A nanobody against a Dyadobacter DNA-binding protein of the UPF0278 family

Target sequence: MDQLDSFDRDIHSMTGFIENIENALALLSLDCNADPAVYAELVRNKMDYAGLLEDVKKKREAYIVSRQQNATGKATAATKKEYDRRNKAYLSTRSNYLKPGDN

Starting nanobody (both chains numbered sequentially): QVQLQESGGGLVQAGGSLRLSCAASRSLSGISSMNWYRQPPGMQRELVATIKPFGLTNYADSVKGRFTISRDRARNTVYLQMNSLKPEDTGVYYCNARRISLSRLREEEYWGQGTQVTVSS

This is the structural model for those sequences.
Amino acid sequence: MDQLDSFDRDIHSMTGFIENIENALALLSLDCNADPAVYAELVRNKMDYAGLLEDVKKKREAYIVSRQQNATGKATAATKKEYDRRNKAYLSTRSNYLKPGDN
Amino acid sequence: QVQLQESGGGLVQAGGSLRLSCAASRSLSGISSMNWYRQPPGMQRELVATIKPFGLTNYADSVKGRFTISRDRARNTVYLQMNSLKPEDTGVYYCNARRISLSRLREEEYWGQGTQVTVSS
């Protein structure tokens, strides 16, 4: 599995999670019985996850730039081996993530 | 509807380590946090550590660098690894789950029964 695929999967999952929060906020704004504390907590979570999503996007961008620089300078087995090593490490760390739908 | 069961408490010498576990009876959906609180003797319950989706964690200043919260999703279990324990870490440790169901749009909170941690000097 390519590290770009892993970033894209994480970005897709986080984006969906944030969209679900946005939909919940919209429903709460129409509900005269809505608990203000629930609304406030969802706003806090939206902001936290928006920040996290932006961080993942920046990491993806940095990876693309690094990969492009290596490809234009040289396309060697050592360079590919290093990219594969980083991707394996990322995937191992990523396996500790809690799926967005589980929370 | 969600039952939380703590384990791993006990007596340990200062400088030692303990690992607390909190097993949930089922997985939680929506916006959730799993939390560890502690209640020192004669004091109010205080938040120790929080874990949220996508690995967001937060710690009380008094335990930062010494305690680590983690989650095993497959086992519906949250852990608190406590290293470099001090006598002031003594207290009853409670597992807590907070959840906002995105389909029901309401907040739910669940508490475990607590587990005693005693750190001798």

All structures and changes in binding described here were predicted by computation, and none was measured.

1. The predicted effect of mutating the binder's Gly30 to Gln was negative. This CDR1 glycine had only grazed target Phe17 and Asn103, yet with glutamine the complex could not be modelled reliably. The starting sequence remained the working design.

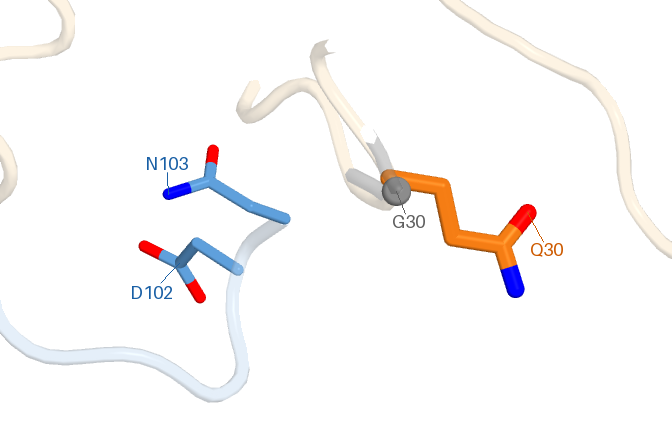
Gly30 to Gln near target Asp102 and Asn103, with the old side chain gray, the new one orange and target residues blue. Only one of the repeated predictions is pictured each time, with dashes for its possible hydrogen bonds; the description keeps to bonds found in a majority of the models.

2. With Gly30 to Asp, Phe54 to Asp and Leu105 to Gly, the predicted interface was far worse than that of the working design. Phe54 in CDR2 had rested against target Met14, Phe17, Tyr49 and Leu52, and Leu105 in CDR3 against target Ala24 and Leu28. No dependable pose emerged, perhaps because a charge and a missing side chain suited these nonpolar patches poorly.

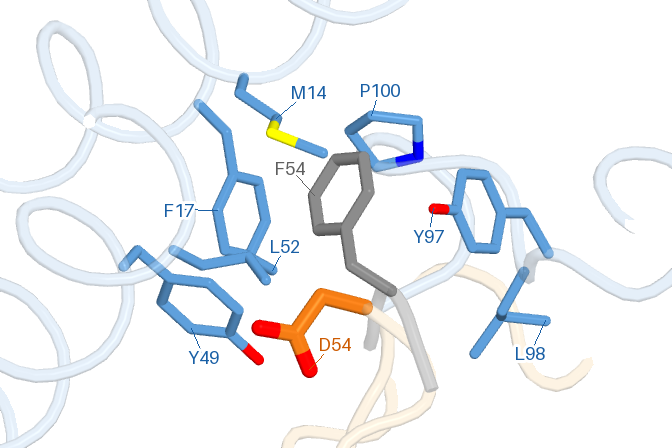
Phe54 to Asp, overlaid on the earlier pose, with target Met14, Phe17, Tyr49 and Leu52.

3. Changing Leu28 to Ser, Pro53 to Tyr and Phe54 to Tyr seemed to hurt predicted binding badly, leaving the pose uncertain. The binder's Leu28 had made no lasting contact, but Pro53 had packed against target Phe17 and Tyr49, its backbone hydrogen-bonding to the latter. Bulkier residues may have disturbed this stretch of CDR2.

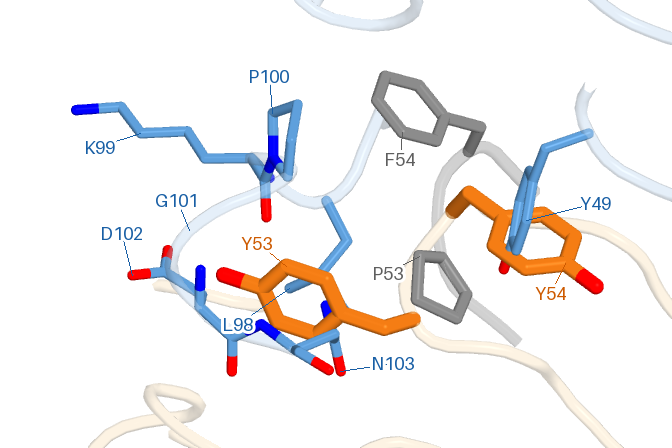
Pro53 to Tyr and Phe54 to Tyr, overlaid on the earlier pose, with target Tyr49 and Leu98 through Asn103.

4. The computed effect of Lys52 to Arg was strongly positive. Arginine kept this CDR2 position's salt bridge to target Asp48 and added a hydrogen bond to target Asn45, plausibly because its broad guanidinium group could serve both partners. The pose shifted: Phe54 traded target Leu52 for Ser13, and framework Arg73 stopped packing against target Lys99. This variant became the working design.

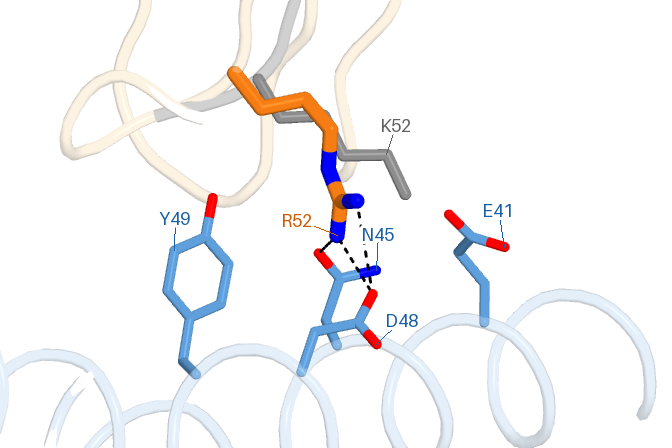
Lys52 to Arg with target Glu41, Asn45, Asp48 and Tyr49.

5. For Gly30 to Ala, Ile31 to Leu and Phe54 to Tyr, the modelled interface was much poorer than the working design's, with no trustworthy pose. Ile31 in CDR1 had nestled against target Ile21, Leu42 and Asn45. Leucine branches differently and tyrosine adds a hydroxyl, but their individual effects could not be separated.

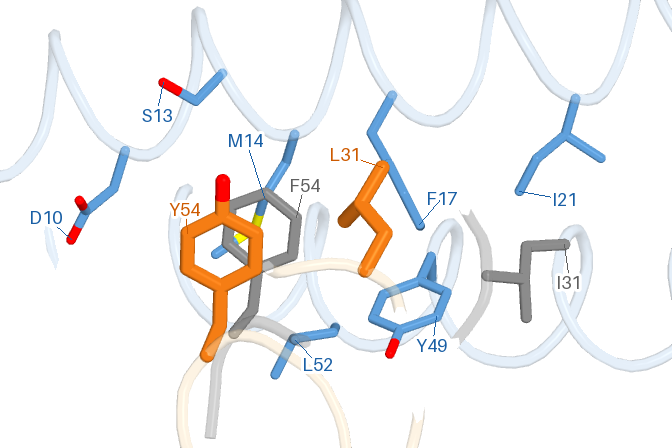
Ile31 to Leu and Phe54 to Tyr, overlaid on the earlier pose, with target Met14, Phe17, Ile21 and Tyr49.

6. Gly30 to Ala alone appeared to harm predicted binding severely. One added methyl group cost the design its defined pose, so this mutation could have accounted for the previous result. Glycine's faint contact with target Phe17 did not explain this; CDR1 may have needed its backbone freedom.

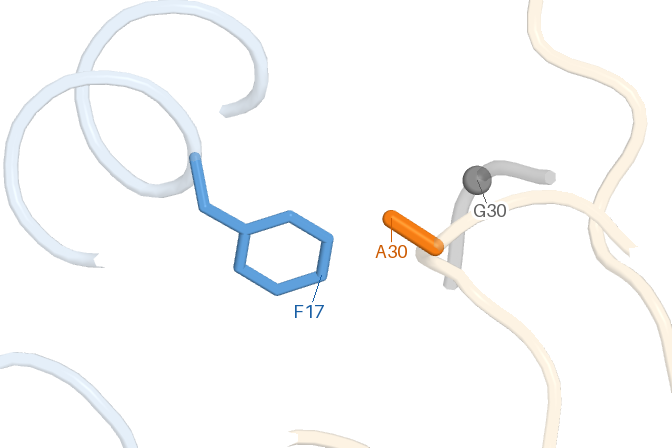
Gly30 to Ala, overlaid on the earlier pose, beside target Phe17.

7. Together, Arg52 to Tyr, Pro53 to Ala and Leu105 to Met had a strongly negative predicted effect, and the pose was unresolved. Tyrosine could not replace the salt bridge to target Asp48, and alanine lacked the ring that had met target Phe17 and Tyr49. Methionine at least preserved the nonpolar character facing target Ala24 and Leu28.

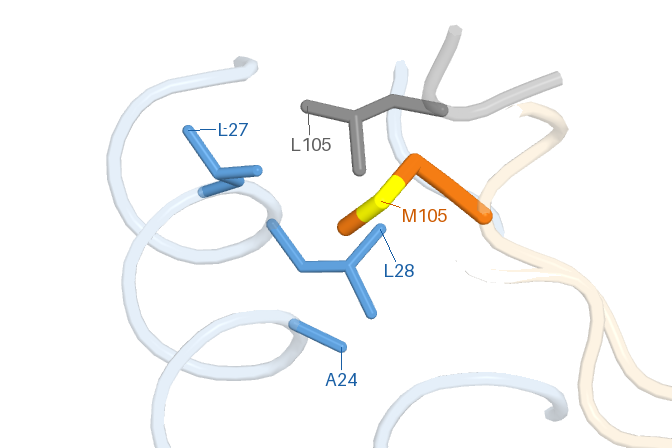
Leu105 to Met with target Ala24, Leu27 and Leu28.

8. With Ile31 to Tyr, Leu56 to Gln and Leu102 to Met, the computed interface fell far below the working design's. Tyr31 lost isoleucine's target contacts, Gln56 exchanged packing on target Tyr49 and Leu52 for a hydrogen bond to Asp48, and position 102 moved from target Asn20 to Ile21. In the shifted pose, Ser32 and Arg52 reached target Glu41, but Pro53 let go of target Phe17 and Tyr49. The new polar contacts apparently could not offset the lost packing.

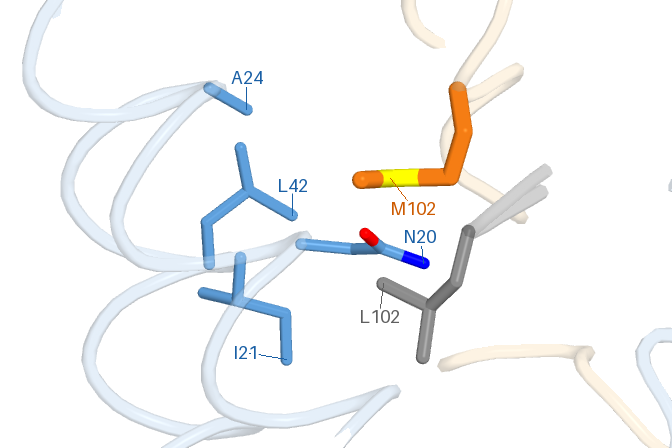
Leu102 to Met, with the old binder overlaid on the new pose, near target Asn20, Ile21, Ala24 and Leu42.

9. The combination of Gly30 to Pro, Phe54 to Leu and Leu56 to Phe seemed to hurt greatly in the prediction, which gave no settled pose. Proline would have stiffened CDR1, while the CDR2 mutations moved an aromatic ring from the site at target Met14 and Phe17 to the one at Tyr49 and Leu52. Keeping these positions nonpolar was not enough in this variant.

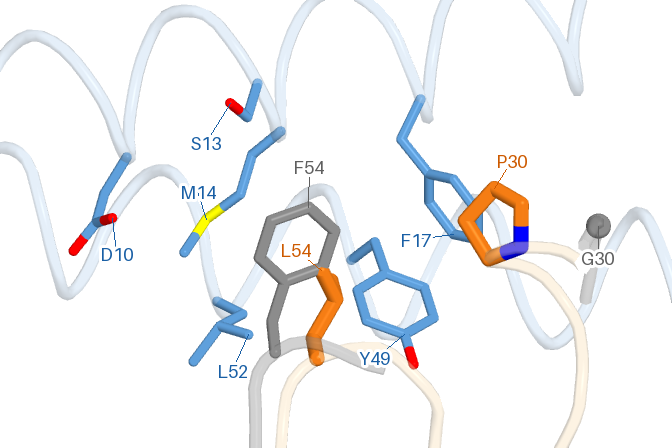
Phe54 to Leu and Gly30 to Pro, overlaid on the earlier pose, with target Met14, Phe17 and Tyr49.

10. The predicted effect of Leu102 to Asp, Leu105 to Val and Glu107 to Ala, all in CDR3, was positive. Position 102 left target Asn20 and only brushed Leu27, Val105 added target Leu27 to its contacts with Ala24 and Leu28, and position 107 still just skimmed target Val38. The pose shifted, and Arg98 gained a salt bridge to target Glu41. The shorter valine may have let the loop sit closer, though no mutation was tested alone. All three entered the working design.

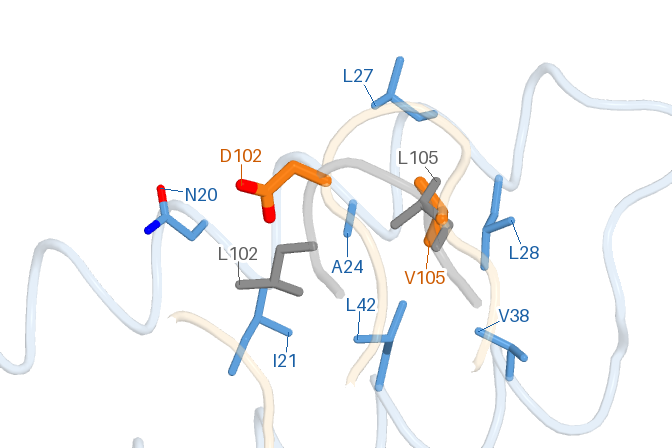
Leu105 to Val and Leu102 to Asp with target Asn20, Ala24, Leu27 and Leu28.

11. For Pro53 to Arg, Gly55 to Asp and Ala107 to Val, the expected interface was far worse than the working design's, and the binder could not be placed reliably. Of these positions, only Pro53 had made firm contact, with target Phe17 and Tyr49. A long, charged residue probably suited that aromatic surface poorly, and losing Gly55 may have strained CDR2.

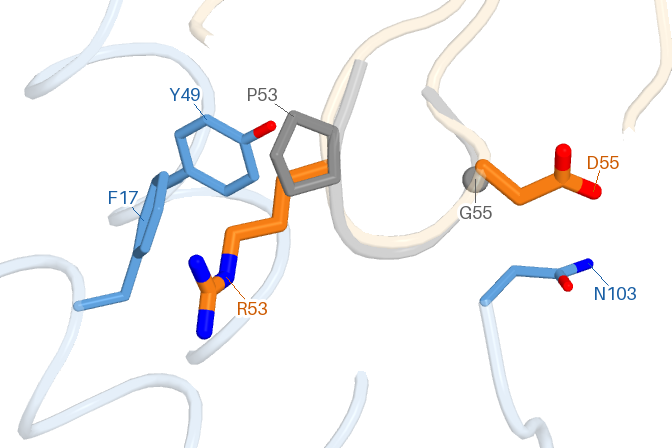
Pro53 to Arg and Gly55 to Asp, overlaid on the earlier pose, with target Phe17, Tyr49 and Asn103.

12. Mutating Phe54 to Trp, Leu56 to Thr and Arg98 to Glu appeared very damaging to predicted binding, and no clear pose remained. The charge reversal replaced the salt bridge partner of target Glu41 with a potentially repelling acid. Tryptophan may also have crowded target Met14 and Phe17, while threonine offered target Tyr49 and Leu52 less nonpolar surface.

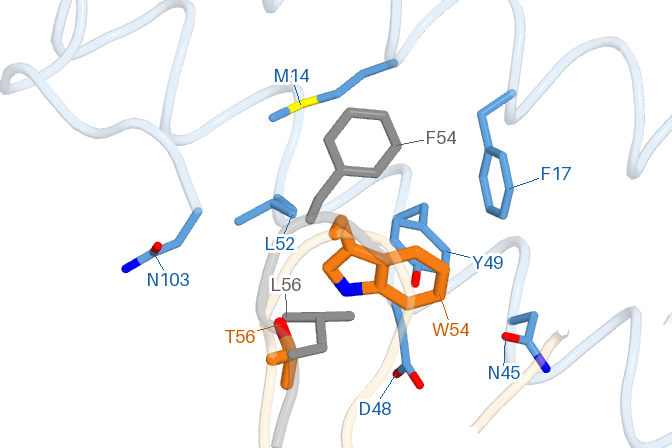
Phe54 to Trp and Leu56 to Thr, overlaid on the earlier pose, with target Met14, Phe17, Tyr49 and Leu52.

13. The computed effect of Arg52 to Ile, Ile100 to Leu and Ala107 to Ser was sharply negative, with the pose in doubt. Isoleucine removed a like-charge approach to target Arg44, but could not bond to target Asn45 or Asp48. Leucine also reshaped the CDR3 side chain that had met target Val38, Glu41 and Leu42.

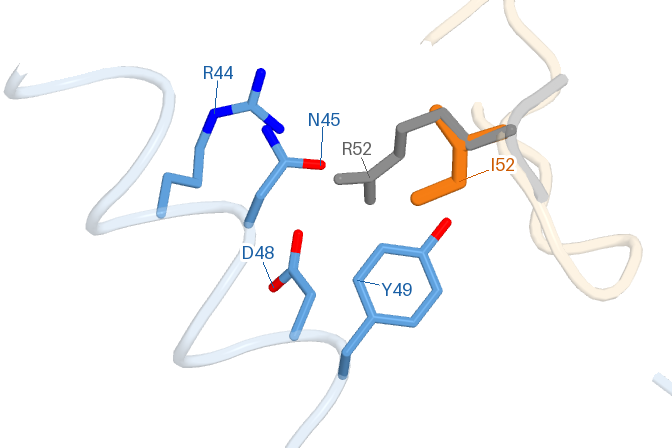
Arg52 to Ile, overlaid on the earlier pose, with target Arg44, Asn45, Asp48 and Tyr49.

14. With Arg52 to Trp alone, the predicted interface was far poorer than the working design's and lacked a credible pose. The rigid, neutral ring could not form a salt bridge with target Asp48. This suggested that arginine's charge and reach outweighed any repulsion from target Arg44.

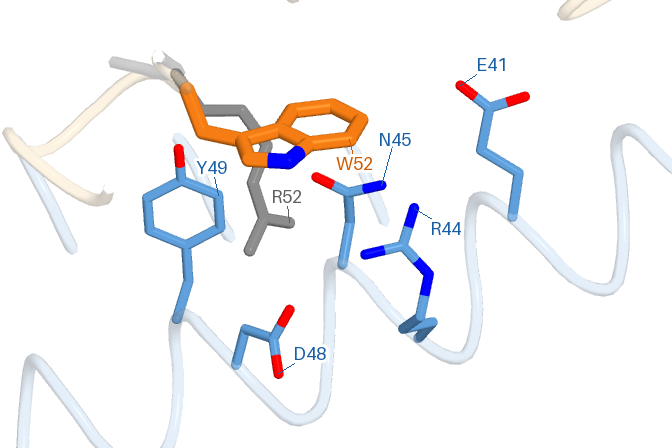
Arg52 to Trp, overlaid on the earlier pose, with target Glu41, Arg44, Asn45 and Asp48.

15. Changing Gly30 to Met, Asp102 to Tyr and Val105 to Tyr seemed to hurt modelled binding greatly. Met30 reached target Ile21, Tyr102 packed against target Ala24 and hydrogen-bonded to the Asn20 backbone, and Tyr105 kept valine's partners. As the pose shifted, Ser32 bonded to target Glu41, but Ile31 lost target Ile21 and Leu42, and Pro53 lost its hydrogen bond to target Tyr49. The added bulk may have displaced these central contacts.

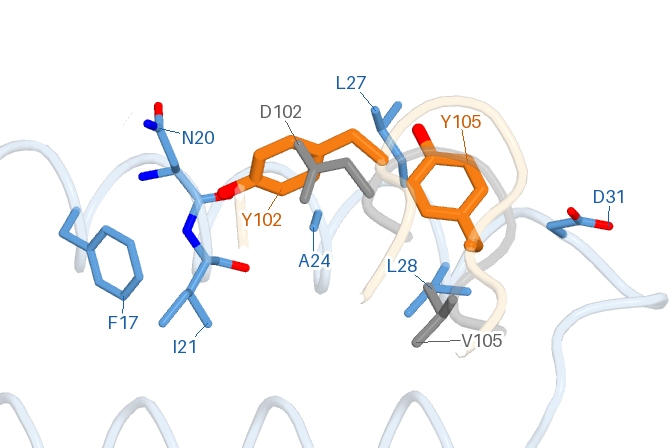
Val105 to Tyr and Asp102 to Tyr, with the old binder overlaid on the new pose, near target Asn20, Ala24, Leu27 and Leu28.

16. The predicted effect of Gly30 to Tyr was negative. A light touch on target Phe17 gave way to an equally light one on Asn20. Tyrosine retained a pose where alanine had not, so size alone did not explain the preference for glycine.

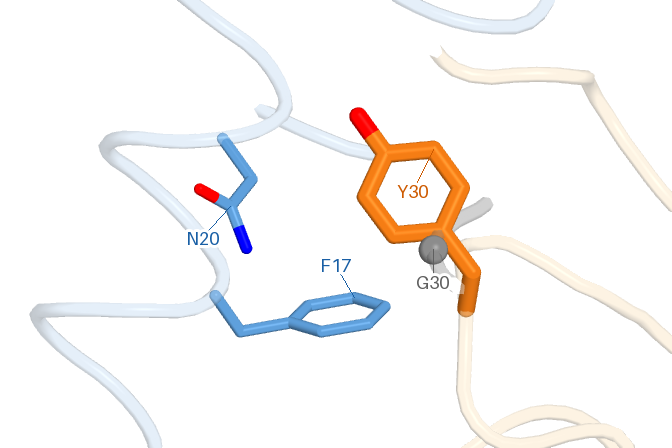
Gly30 to Tyr with target Phe17 and Asn20.

17. For Arg52 to Ser, Leu56 to Val and Ala107 to Trp, the computed interface was much worse than the working design's, with no reliable placement. Serine lacked the charge and length to pair with target Asp48, valine offered less reach toward target Tyr49 and Leu52, and tryptophan added bulk near target Val38.

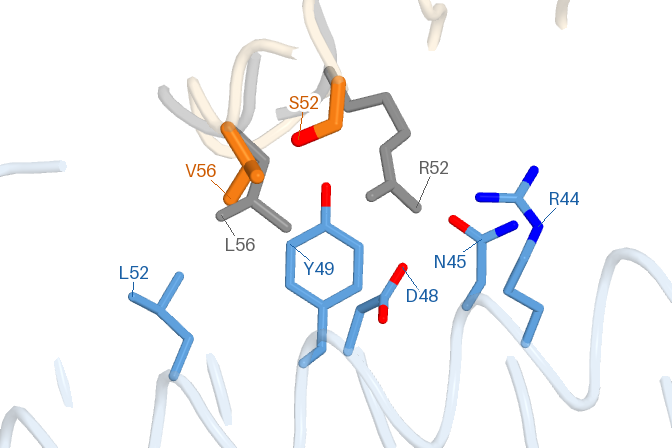
Arg52 to Ser and Leu56 to Val, overlaid on the earlier pose, with target Asn45, Asp48, Tyr49 and Leu52.

18. Leu28 to Ile and Ser32 to His in CDR1, with Ser101 to Thr in CDR3, seemed to help predicted binding. None of these positions held a steady target contact before or after, and Ile100 lost its packing against target Val38 and Glu41. The contacts therefore did not explain the gain, which may have reflected loop shape. All three mutations were kept.

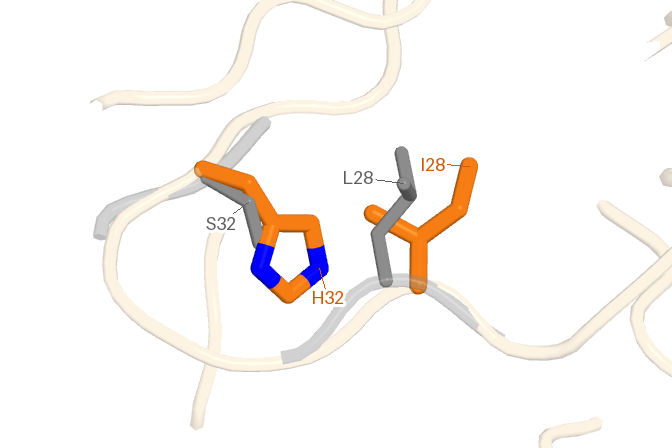
Leu28 to Ile and Ser32 to His, with the old binder overlaid on the new pose and no target residue close enough to draw.

The last variant, combining the mutations from variants 4, 10 and 18, was the best overall. It had a confidently modelled interface and was predicted to bind far better than the starting nanobody.

Final sequence: QVQLQESGGGLVQAGGSLRLSCAASRSISGIHSMNWYRQPPGMQRELVATIRPFGLTNYADSVKGRFTISRDRARNTVYLQMNSLKPEDTGVYYCNARRITDSRVRAEEYWGQGTQVTVSS

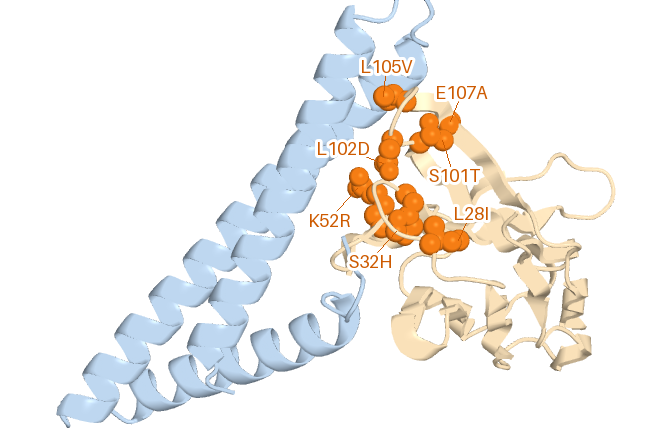
The final complex, with the target pale blue, the binder pale orange and side chains that differ from the start as orange spheres.

The predictions favored a nonpolar core on the target's helices. The binder's Ile31 met target Phe17, Ile21 and Leu42, with Ile100 also on Leu42, and a compact Val105 met target Ala24, Leu27 and Leu28. In CDR2, Pro53 packed against target Phe17 and bonded through its backbone to Tyr49, the Phe54 ring covered target Ser13, Met14, Phe17 and Tyr49, and Leu56 met target Tyr49 and Leu52. These preferences rested on contacts and combined mutations, so they remained tentative.

The predictions also favored positive charges facing the target's acids: Arg52 at Asp48 and Asn45, Arg98 at Glu41 and, in the final model, Arg106 at Asp31. Single mutations gave the firmest support to arginine at binder position 52 and glycine at 30. The computed results argued against replacing either, against reversing the charge of Arg98, and against bulky or polar substitutions that gained new contacts at the expense of those made by Ile31 and Pro53.